This site on an HPr family phosphocarrier protein asks a binder to combine two kinds of chemistry. Its helices expose a nonpolar patch of alanine, methionine and leucine, while the surrounding surface carries charged and polar groups that need water or a complementary partner. The binder examined here is a nanobody. All structures and binding effects are computational predictions, and none rests on experimental measurement.

Target sequence: MSKAALSHKKAKIPVVEKELWVENRLGLHARPAAQITMLARRFEGELVLEKDGTRANAKDLLSLLALDCPQGTRLVLRSTGPQAQEAAAALFSLFASKFGEK

Starting nanobody sequence: EVQLVESGGGLVQPGRSLTLSCAASGFTSDKDVMGWYRQAPGKQRELVAAIVIEYGSYIDSVRGRFTISRDNAKNSIYLQMNSLRPEDTALYYCARHYSDPYGEWDKTYWGQGTQVTVSS

Predicted structure:
């Protein structure tokens, strides 16, 4: 058995990582944090946003506000579980739409 | 203009419970973030719990003891405070975090506060 064959062994729990950018003028204030929370809670599994090594559970409003993300902030989303791809796609679209803000 | 009126504070012994209420006059949306802040003497005001729609979030020191809830028919939010401790003593404020639909400005509306004192 080659080492290449071992590298093809599939993880049982899906994991998706995706870069996100805070592009709206007011940044990740209460309204966008609420939108993220509401959307994230529709999916099973973990949804974690990370800013410069600081992690926040996307399903927890206070954790999101504590990240302190002004316009231009780069985040990494880590989505885990049976709905990881769907959740990541939904959150990406929400950020890309600037939360419906300018 | 929205006005917020808190009630339900008082003096209680450690281990007892209180329920705080906050009635909003004027229009609010369950998609607005509303919350409870507290300010102990000589300290800065701190956010304790917040709610959007039905989803509550809490600081660690109150998680499992406090529950925030919303009654849209009464345009009100509540804070159920169980297993109260002396360190929960503070003036408790209701807050509404409003943002315009296009994200151009925001504003926080504050109530006048209700005192909670936990002492033997």
């Amino acid at each position: 058995m080659s080492k290449a064959a071992l590298s093809h062994k599939k993880a049982k729990i899906p994991v998706v990582e995706k870069e996100l950018w805070v592009e709206n003028r007011l940044g990740l204030h209460a309204r966008p944090a609420a939108q993220i929370t509401m959307l994230a809670r529709r999916f099973e599994g973990e949804l974690v946003l990370e800013k410069d090594g600081t992690r926040a559970n996307a399903k927890d409003l206070l954790s999101l506000l504590a990240l302190d993300c002004p316009q231009g902030t780069r985040l990494v989303l880590r989505s885990t579980g049976p709905q990881a791809q769907e959740a990541a796609a939904a959150l990406f679209s929400l950020f890309a739409s600037k939360f419906g803000e300018k | 203009e929205v006005q917020l009126v808190e009630s339900g504070g008082g003096l209680v012994q450690p281990g007892r419970s209180l329920t705080l209420s906050c009635a909003a006059s004027g229009f609010t949306s369950d998609k607005d973030v509303m919350g409870w802040y507290r300010q102990a003497p000589g300290k800065q005001r701190e956010l304790v719990a917040a709610i959007v729609i039905e989803y509550g979030s809490y600081i660690d020191s109150v998680r499992g003891r406090f529950t925030i809830s919303r009654d849209n028919a009464k345009n009100s939010i509540y804070l159920q405070m169980n297993s109260l401790r002396p360190e929960d003593t503070a003036l408790y404020y209701c807050a509404r975090h409003y943002s315009d639909p296009y994200g151009e400005w925001d504003k926080t509306y504050w109530g006048q506060g209700t005192q909670v004192t936990v002492s033997s």

Numbering is sequential along each chain and follows no antibody scheme. Each variant is made from, and compared with, the baseline, meaning the best design up to that point. All mutations are in the binder.

## Position 100

With D to F at position 100, in CDR3, predicted affinity for the target falls. The aspartate only grazes target R31, and the phenylalanine variant cannot be placed reliably on the target. Losing a negative charge near the arginine may contribute.

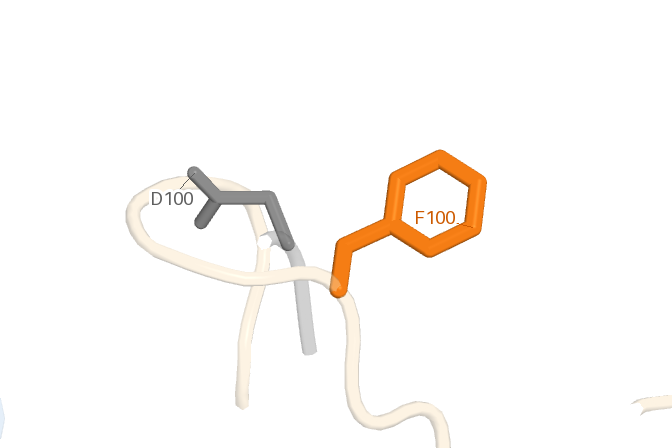
D to F at position 100, with the old side chain gray and the new one orange; target residues, blue in close-ups, are too distant to be drawn here. Each close-up shows one of several predicted models, with close polar atoms joined by dashes; the text follows the consensus of the predictions, so the two can differ.

## Position 105

The form with W to L at position 105 is predicted to perform on a par with the baseline, which is retained. Both CDR3 side chains merely brush target L26, and binder D106 gains contact with target H29. The large ring appears dispensable.

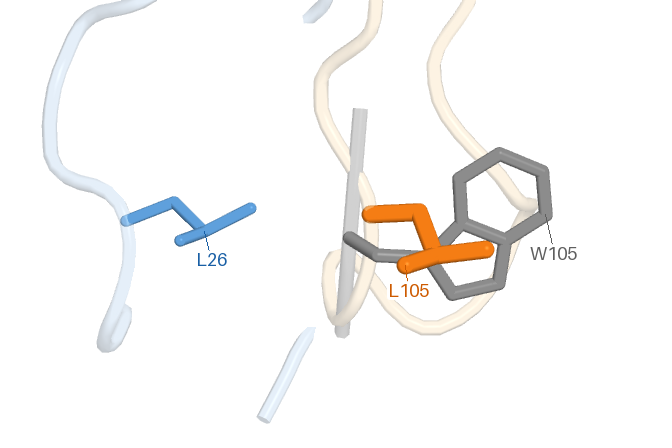
W to L at position 105, with target L26.

## Position 33, tryptophan

The variant with V to W at position 33 shows much poorer predicted binding. This CDR1 valine rests against target A30 and L61. The tryptophan variant yields no dependable model of the complex, plausibly because the ring is too large for that space.

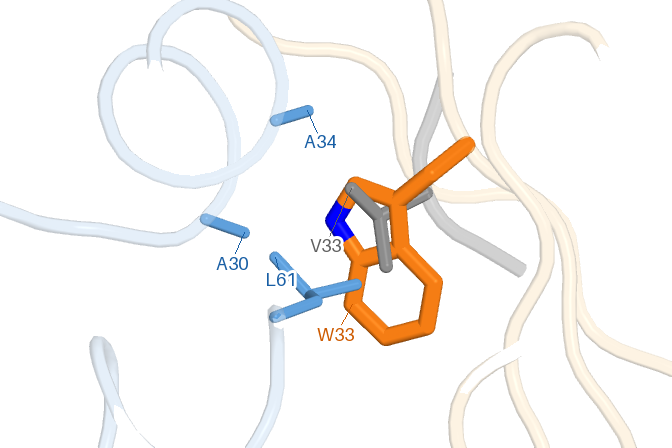
V to W at position 33, with target A30, A34 and L61.

## Position 59

After I to M at position 59, the modelled interaction is essentially undisturbed, and the mutation is not kept. Either CDR2 residue makes only marginal contact with target L62, so exchanging one nonpolar side chain for another probably alters little.

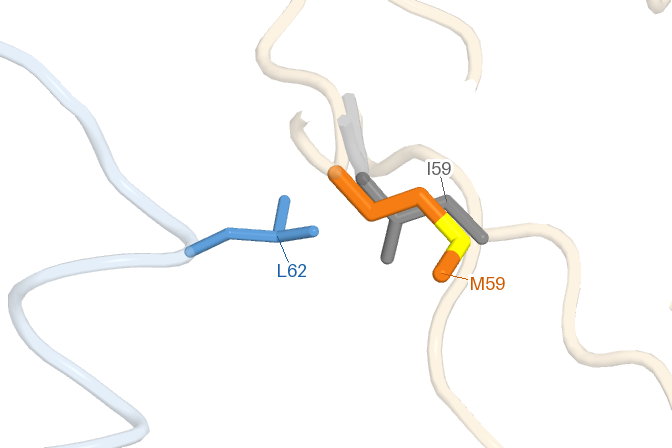
I to M at position 59, with target L62.

## Positions 102 and 104

Carrying Y to D at position 102 and E to D at position 104, the binder is about unchanged in predicted binding, and the baseline stands. Binder residue 102 keeps its backbone-to-backbone hydrogen bond with target K102, a bond that needs no particular side chain. Further along CDR3, D104 preserves the glutamate's salt bridge to target K102 and adds a salt bridge and a backbone hydrogen bond to target R25. These bring no net gain, perhaps because exposed polar contacts compete with water.

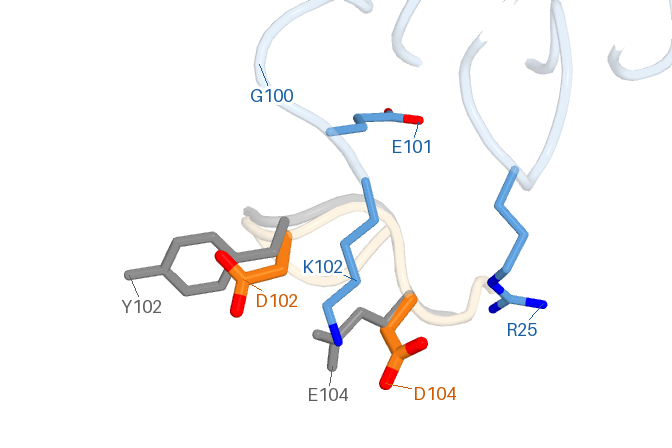
Y to D at position 102 and E to D at position 104, with target R25, G100, E101 and K102.

## Position 58

With Y to H at position 58, computed affinity falls. The CDR2 tyrosine scarcely reaches target L62, and the histidine variant has no reliable placement, so the contacts do not explain the loss.

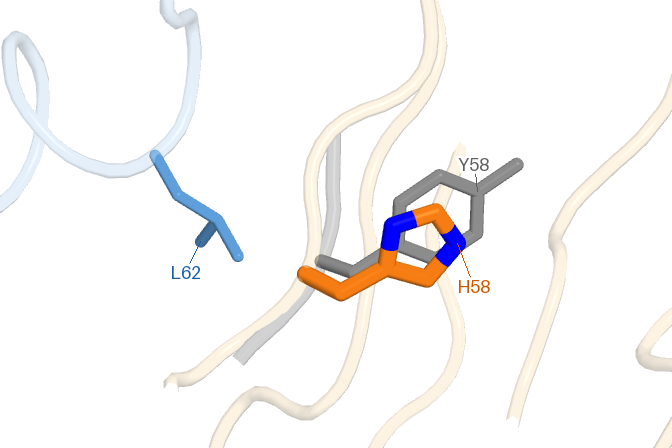
Y to H at position 58, with target L62.

## Position 57

The form with S to Y at position 57 is predicted to perform worse than the baseline. This CDR2 serine lies against target L61 and L62 and hydrogen-bonds to target D60 and the L62 backbone. How the tyrosine variant sits is uncertain, but its bulky ring probably cannot put a hydroxyl in the same place.

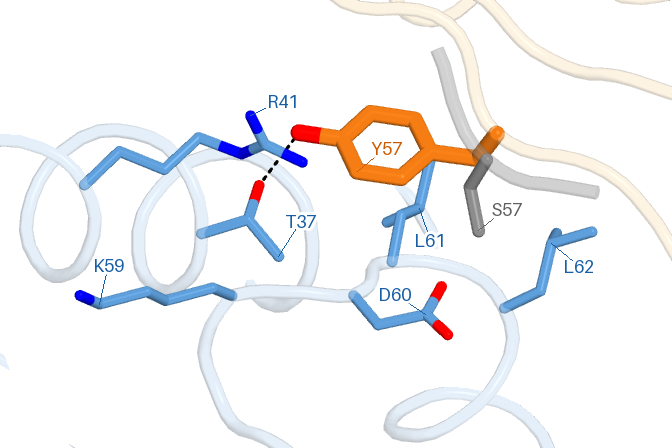
S to Y at position 57, with target residues including D60, L61 and L62.

## Position 106

The variant with D to E at position 106 shows better predicted binding and becomes the baseline. The CDR3 aspartate only skims target L26 and H29, whereas glutamate lies against H29 and hydrogen-bonds to it. The extra methylene seems to supply the needed reach. The gain comes although binder S99 loses its hydrogen bond to target H29 and its close contact with target R31.

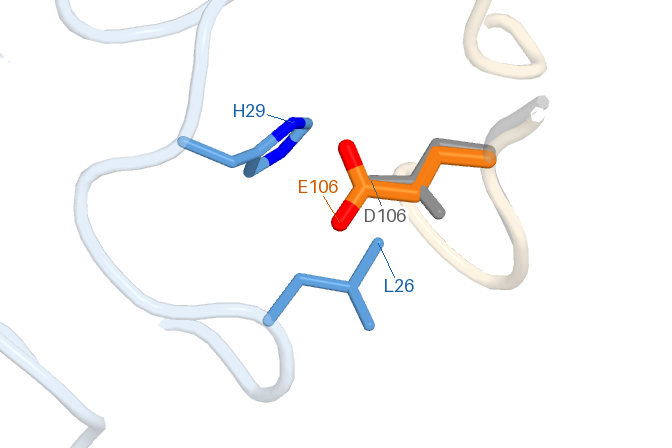
D to E at position 106, with target L26 and H29.

## Position 53

Due to I to A at position 53, the modelled interaction is reinforced, and the mutation is carried forward. The CDR2 isoleucine presses against target M38, which alanine hardly reaches. Reduced contact does not itself explain a gain, though the smaller residue may relieve crowding around the methionine.

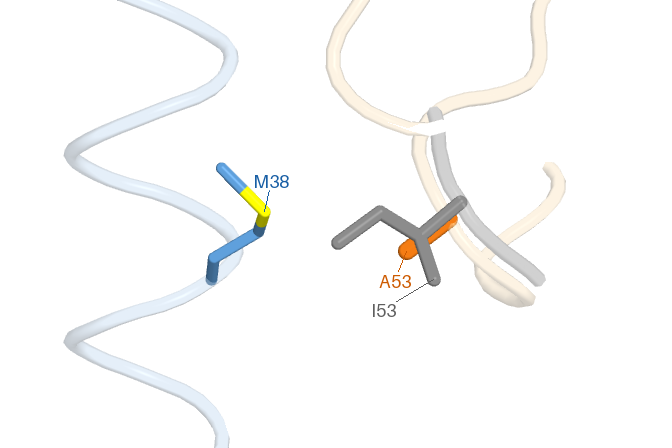
I to A at position 53, with target M38.

## Positions 33 and 99

Carrying V to I at position 33 and S to T at position 99, the binder is severely impaired in predicted binding. Isoleucine keeps the valine's contacts with target A30 and L61 and adds target A34. In CDR3, threonine sits against target H29 and R31, which serine only grazes. The closer contacts may reflect crowding, but the loss cannot be assigned to either mutation alone.

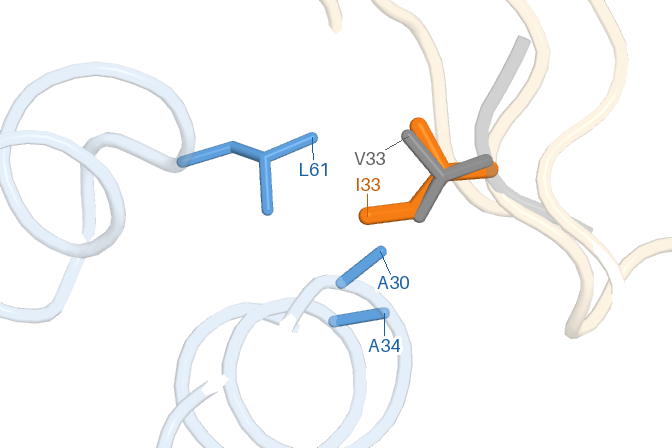
V to I at position 33, with target A30, A34 and L61.

## Position 103

With G to N at position 103, expected affinity falls. The CDR3 glycine lightly touches target R25, L26 and E101, while asparagine holds no consistent contact. Binder P101 gains contact with target R31 and binder E104 forms a salt bridge with target R25, but binder Y102 loses its backbone hydrogen bond to target K102. Glycine may permit a loop shape that supports this bond.

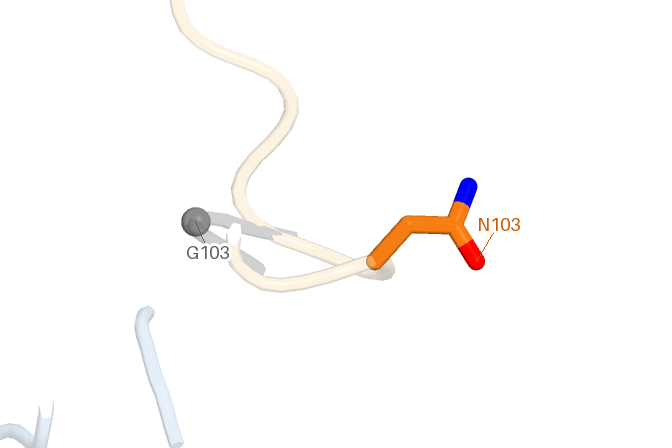
G to N at position 103, with the old binder laid onto the new pose and no target residue near enough to draw.

## Positions 97 and 102

The form with H to L at position 97 and Y to D at position 102 is predicted to outperform the baseline and replaces it. Leucine, like histidine, contacts target A30, and a nonpolar side chain may suit that methyl group better. Aspartate gives up the tyrosine's packing against target K102 but keeps the backbone hydrogen bond, and its charge may complement the lysine. Binder A50 also gains contact with target L62. Neither CDR3 mutation is tested alone, so the credit belongs to the pair.

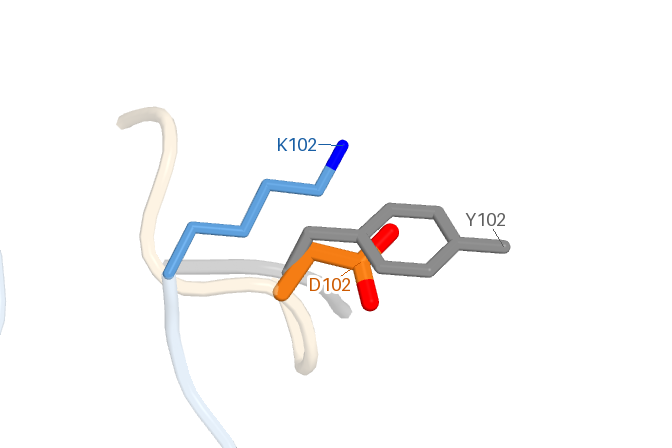
Y to D at position 102, with target K102.

## Positions 57 and 104

The variant with S to N at position 57 and E to Q at position 104 shows far poorer predicted binding. Asparagine hydrogen-bonds to target R41 and the L61 backbone, replacing the serine's bonds to target D60 and L62. Neutral glutamine loses the salt bridge to target K102. Binder A50 also loses contact with target L62, and binder V52 with target T37 and L61. Either mutation, or both, could be responsible.

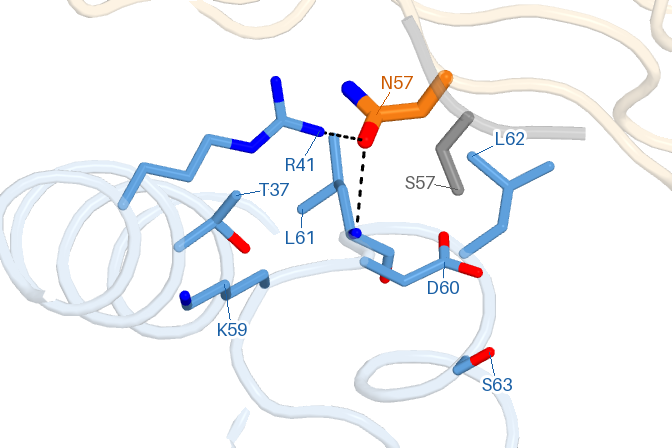
S to N at position 57, with target residues including R41, D60, L61 and L62.

## Position 56

Due to G to A at position 56, the computed interaction is undermined. Both residues make only glancing contact with target R41, so the contacts offer no explanation. CDR2 may need a backbone conformation that glycine adopts more easily.

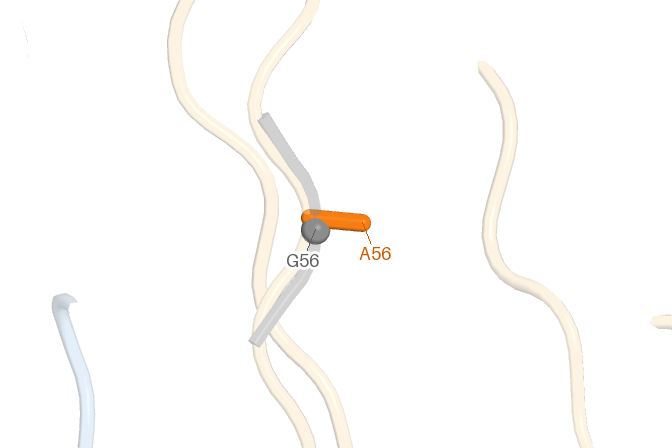
G to A at position 56, with no target residue near enough to draw.

## Position 31

Carrying K to D at position 31, the binder is roughly unchanged in predicted binding, and the baseline stays. The CDR1 lysine leans on target M38, which aspartate only just reaches. Neither that contact nor the sign of the charge appears decisive.

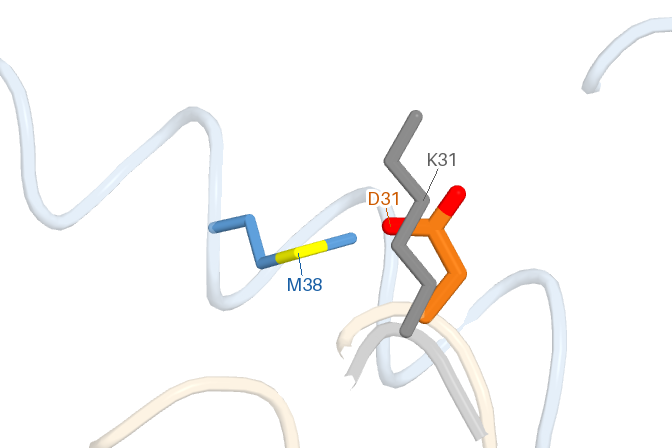
K to D at position 31, with target M38.

## Position 52

With V to D at position 52, predicted affinity falls steeply. This CDR2 valine nestles among target A34, T37, M38 and L61. Aspartate instead forms a hydrogen bond to T37 and a salt bridge to target R41, while binder Y55 loses contact with T37. The polar bonds probably cannot repay the lost packing and the cost of moving a charge from water into a largely nonpolar patch.

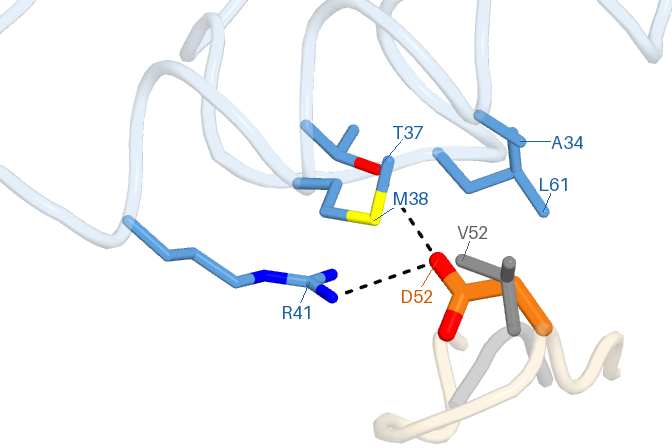
V to D at position 52, with target A34, T37, M38, R41 and L61.

## Position 33, phenylalanine

The form with V to F at position 33 is predicted to perform far worse than the baseline. Phenylalanine retains the valine's contacts with target A30 and L61 and extends to target L65. Every variant that enlarges this residue fares much worse, which suggests a tight size limit, although isoleucine is tested only alongside another mutation.

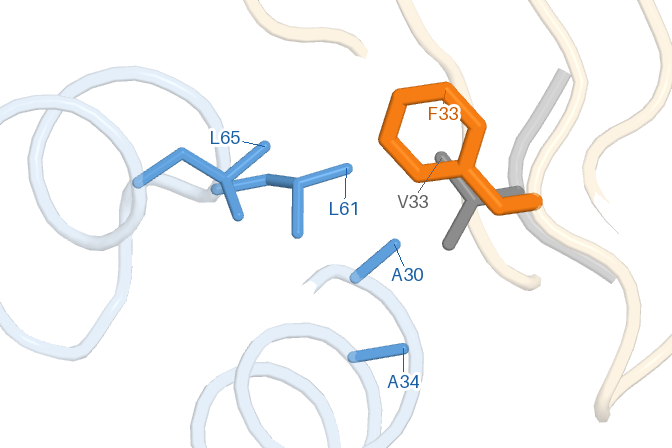
V to F at position 33, with target A30, A34, L61 and L65.

## Final design and site preferences

The best design combines D to E at position 106, I to A at position 53, H to L at position 97 and Y to D at position 102. It is predicted to bind far better than the start, and its interface is modelled with confidence.

Final sequence: EVQLVESGGGLVQPGRSLTLSCAASGFTSDKDVMGWYRQAPGKQRELVAAIVAEYGSYIDSVRGRFTISRDNAKNSIYLQMNSLRPEDTALYYCARLYSDPDGEWEKTYWGQGTQVTVSS

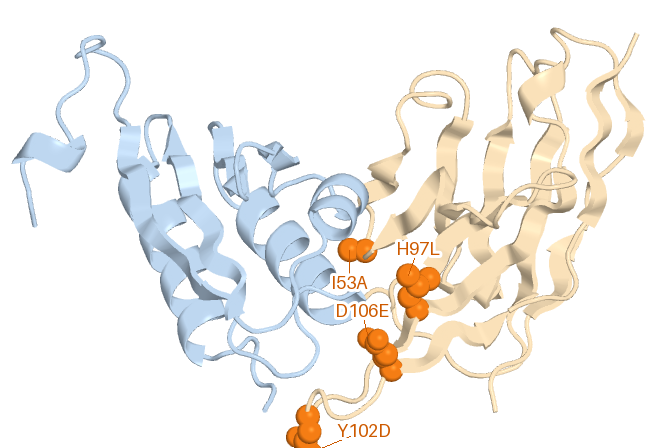
The whole final complex, with the target pale blue, the binder pale orange and the side chains that differ from the start as orange spheres.

The predictions favor closely fitted nonpolar side chains over the target's helices. Binder V33 and V52 cover the patch around target A30, A34, M38 and L61. They are flanked by binder L97 on target A30, binder L47 and A50 on target L62, and binder Y55 across target T37, M38 and R41. At binder position 53, alanine is preferred to isoleucine.

Around this patch, the models favor polar groups of suitable reach: a small serine at binder position 57 for target D60 and the L62 backbone, glutamate at 106 for target H29, and probably an acidic residue at 104 for target K102. Binder position 102 bonds through its backbone and accepts aspartate, and binder R63 forms a salt bridge with target D60.

The predictions disfavor extra bulk at binder positions 33 and 57, a negative charge at 52, and the replacements tried for binder G56, Y58, D100 and G103, even though those four residues hardly touch the target. Overall, they favor side chains of fitting size and polarity over those that simply add contacts.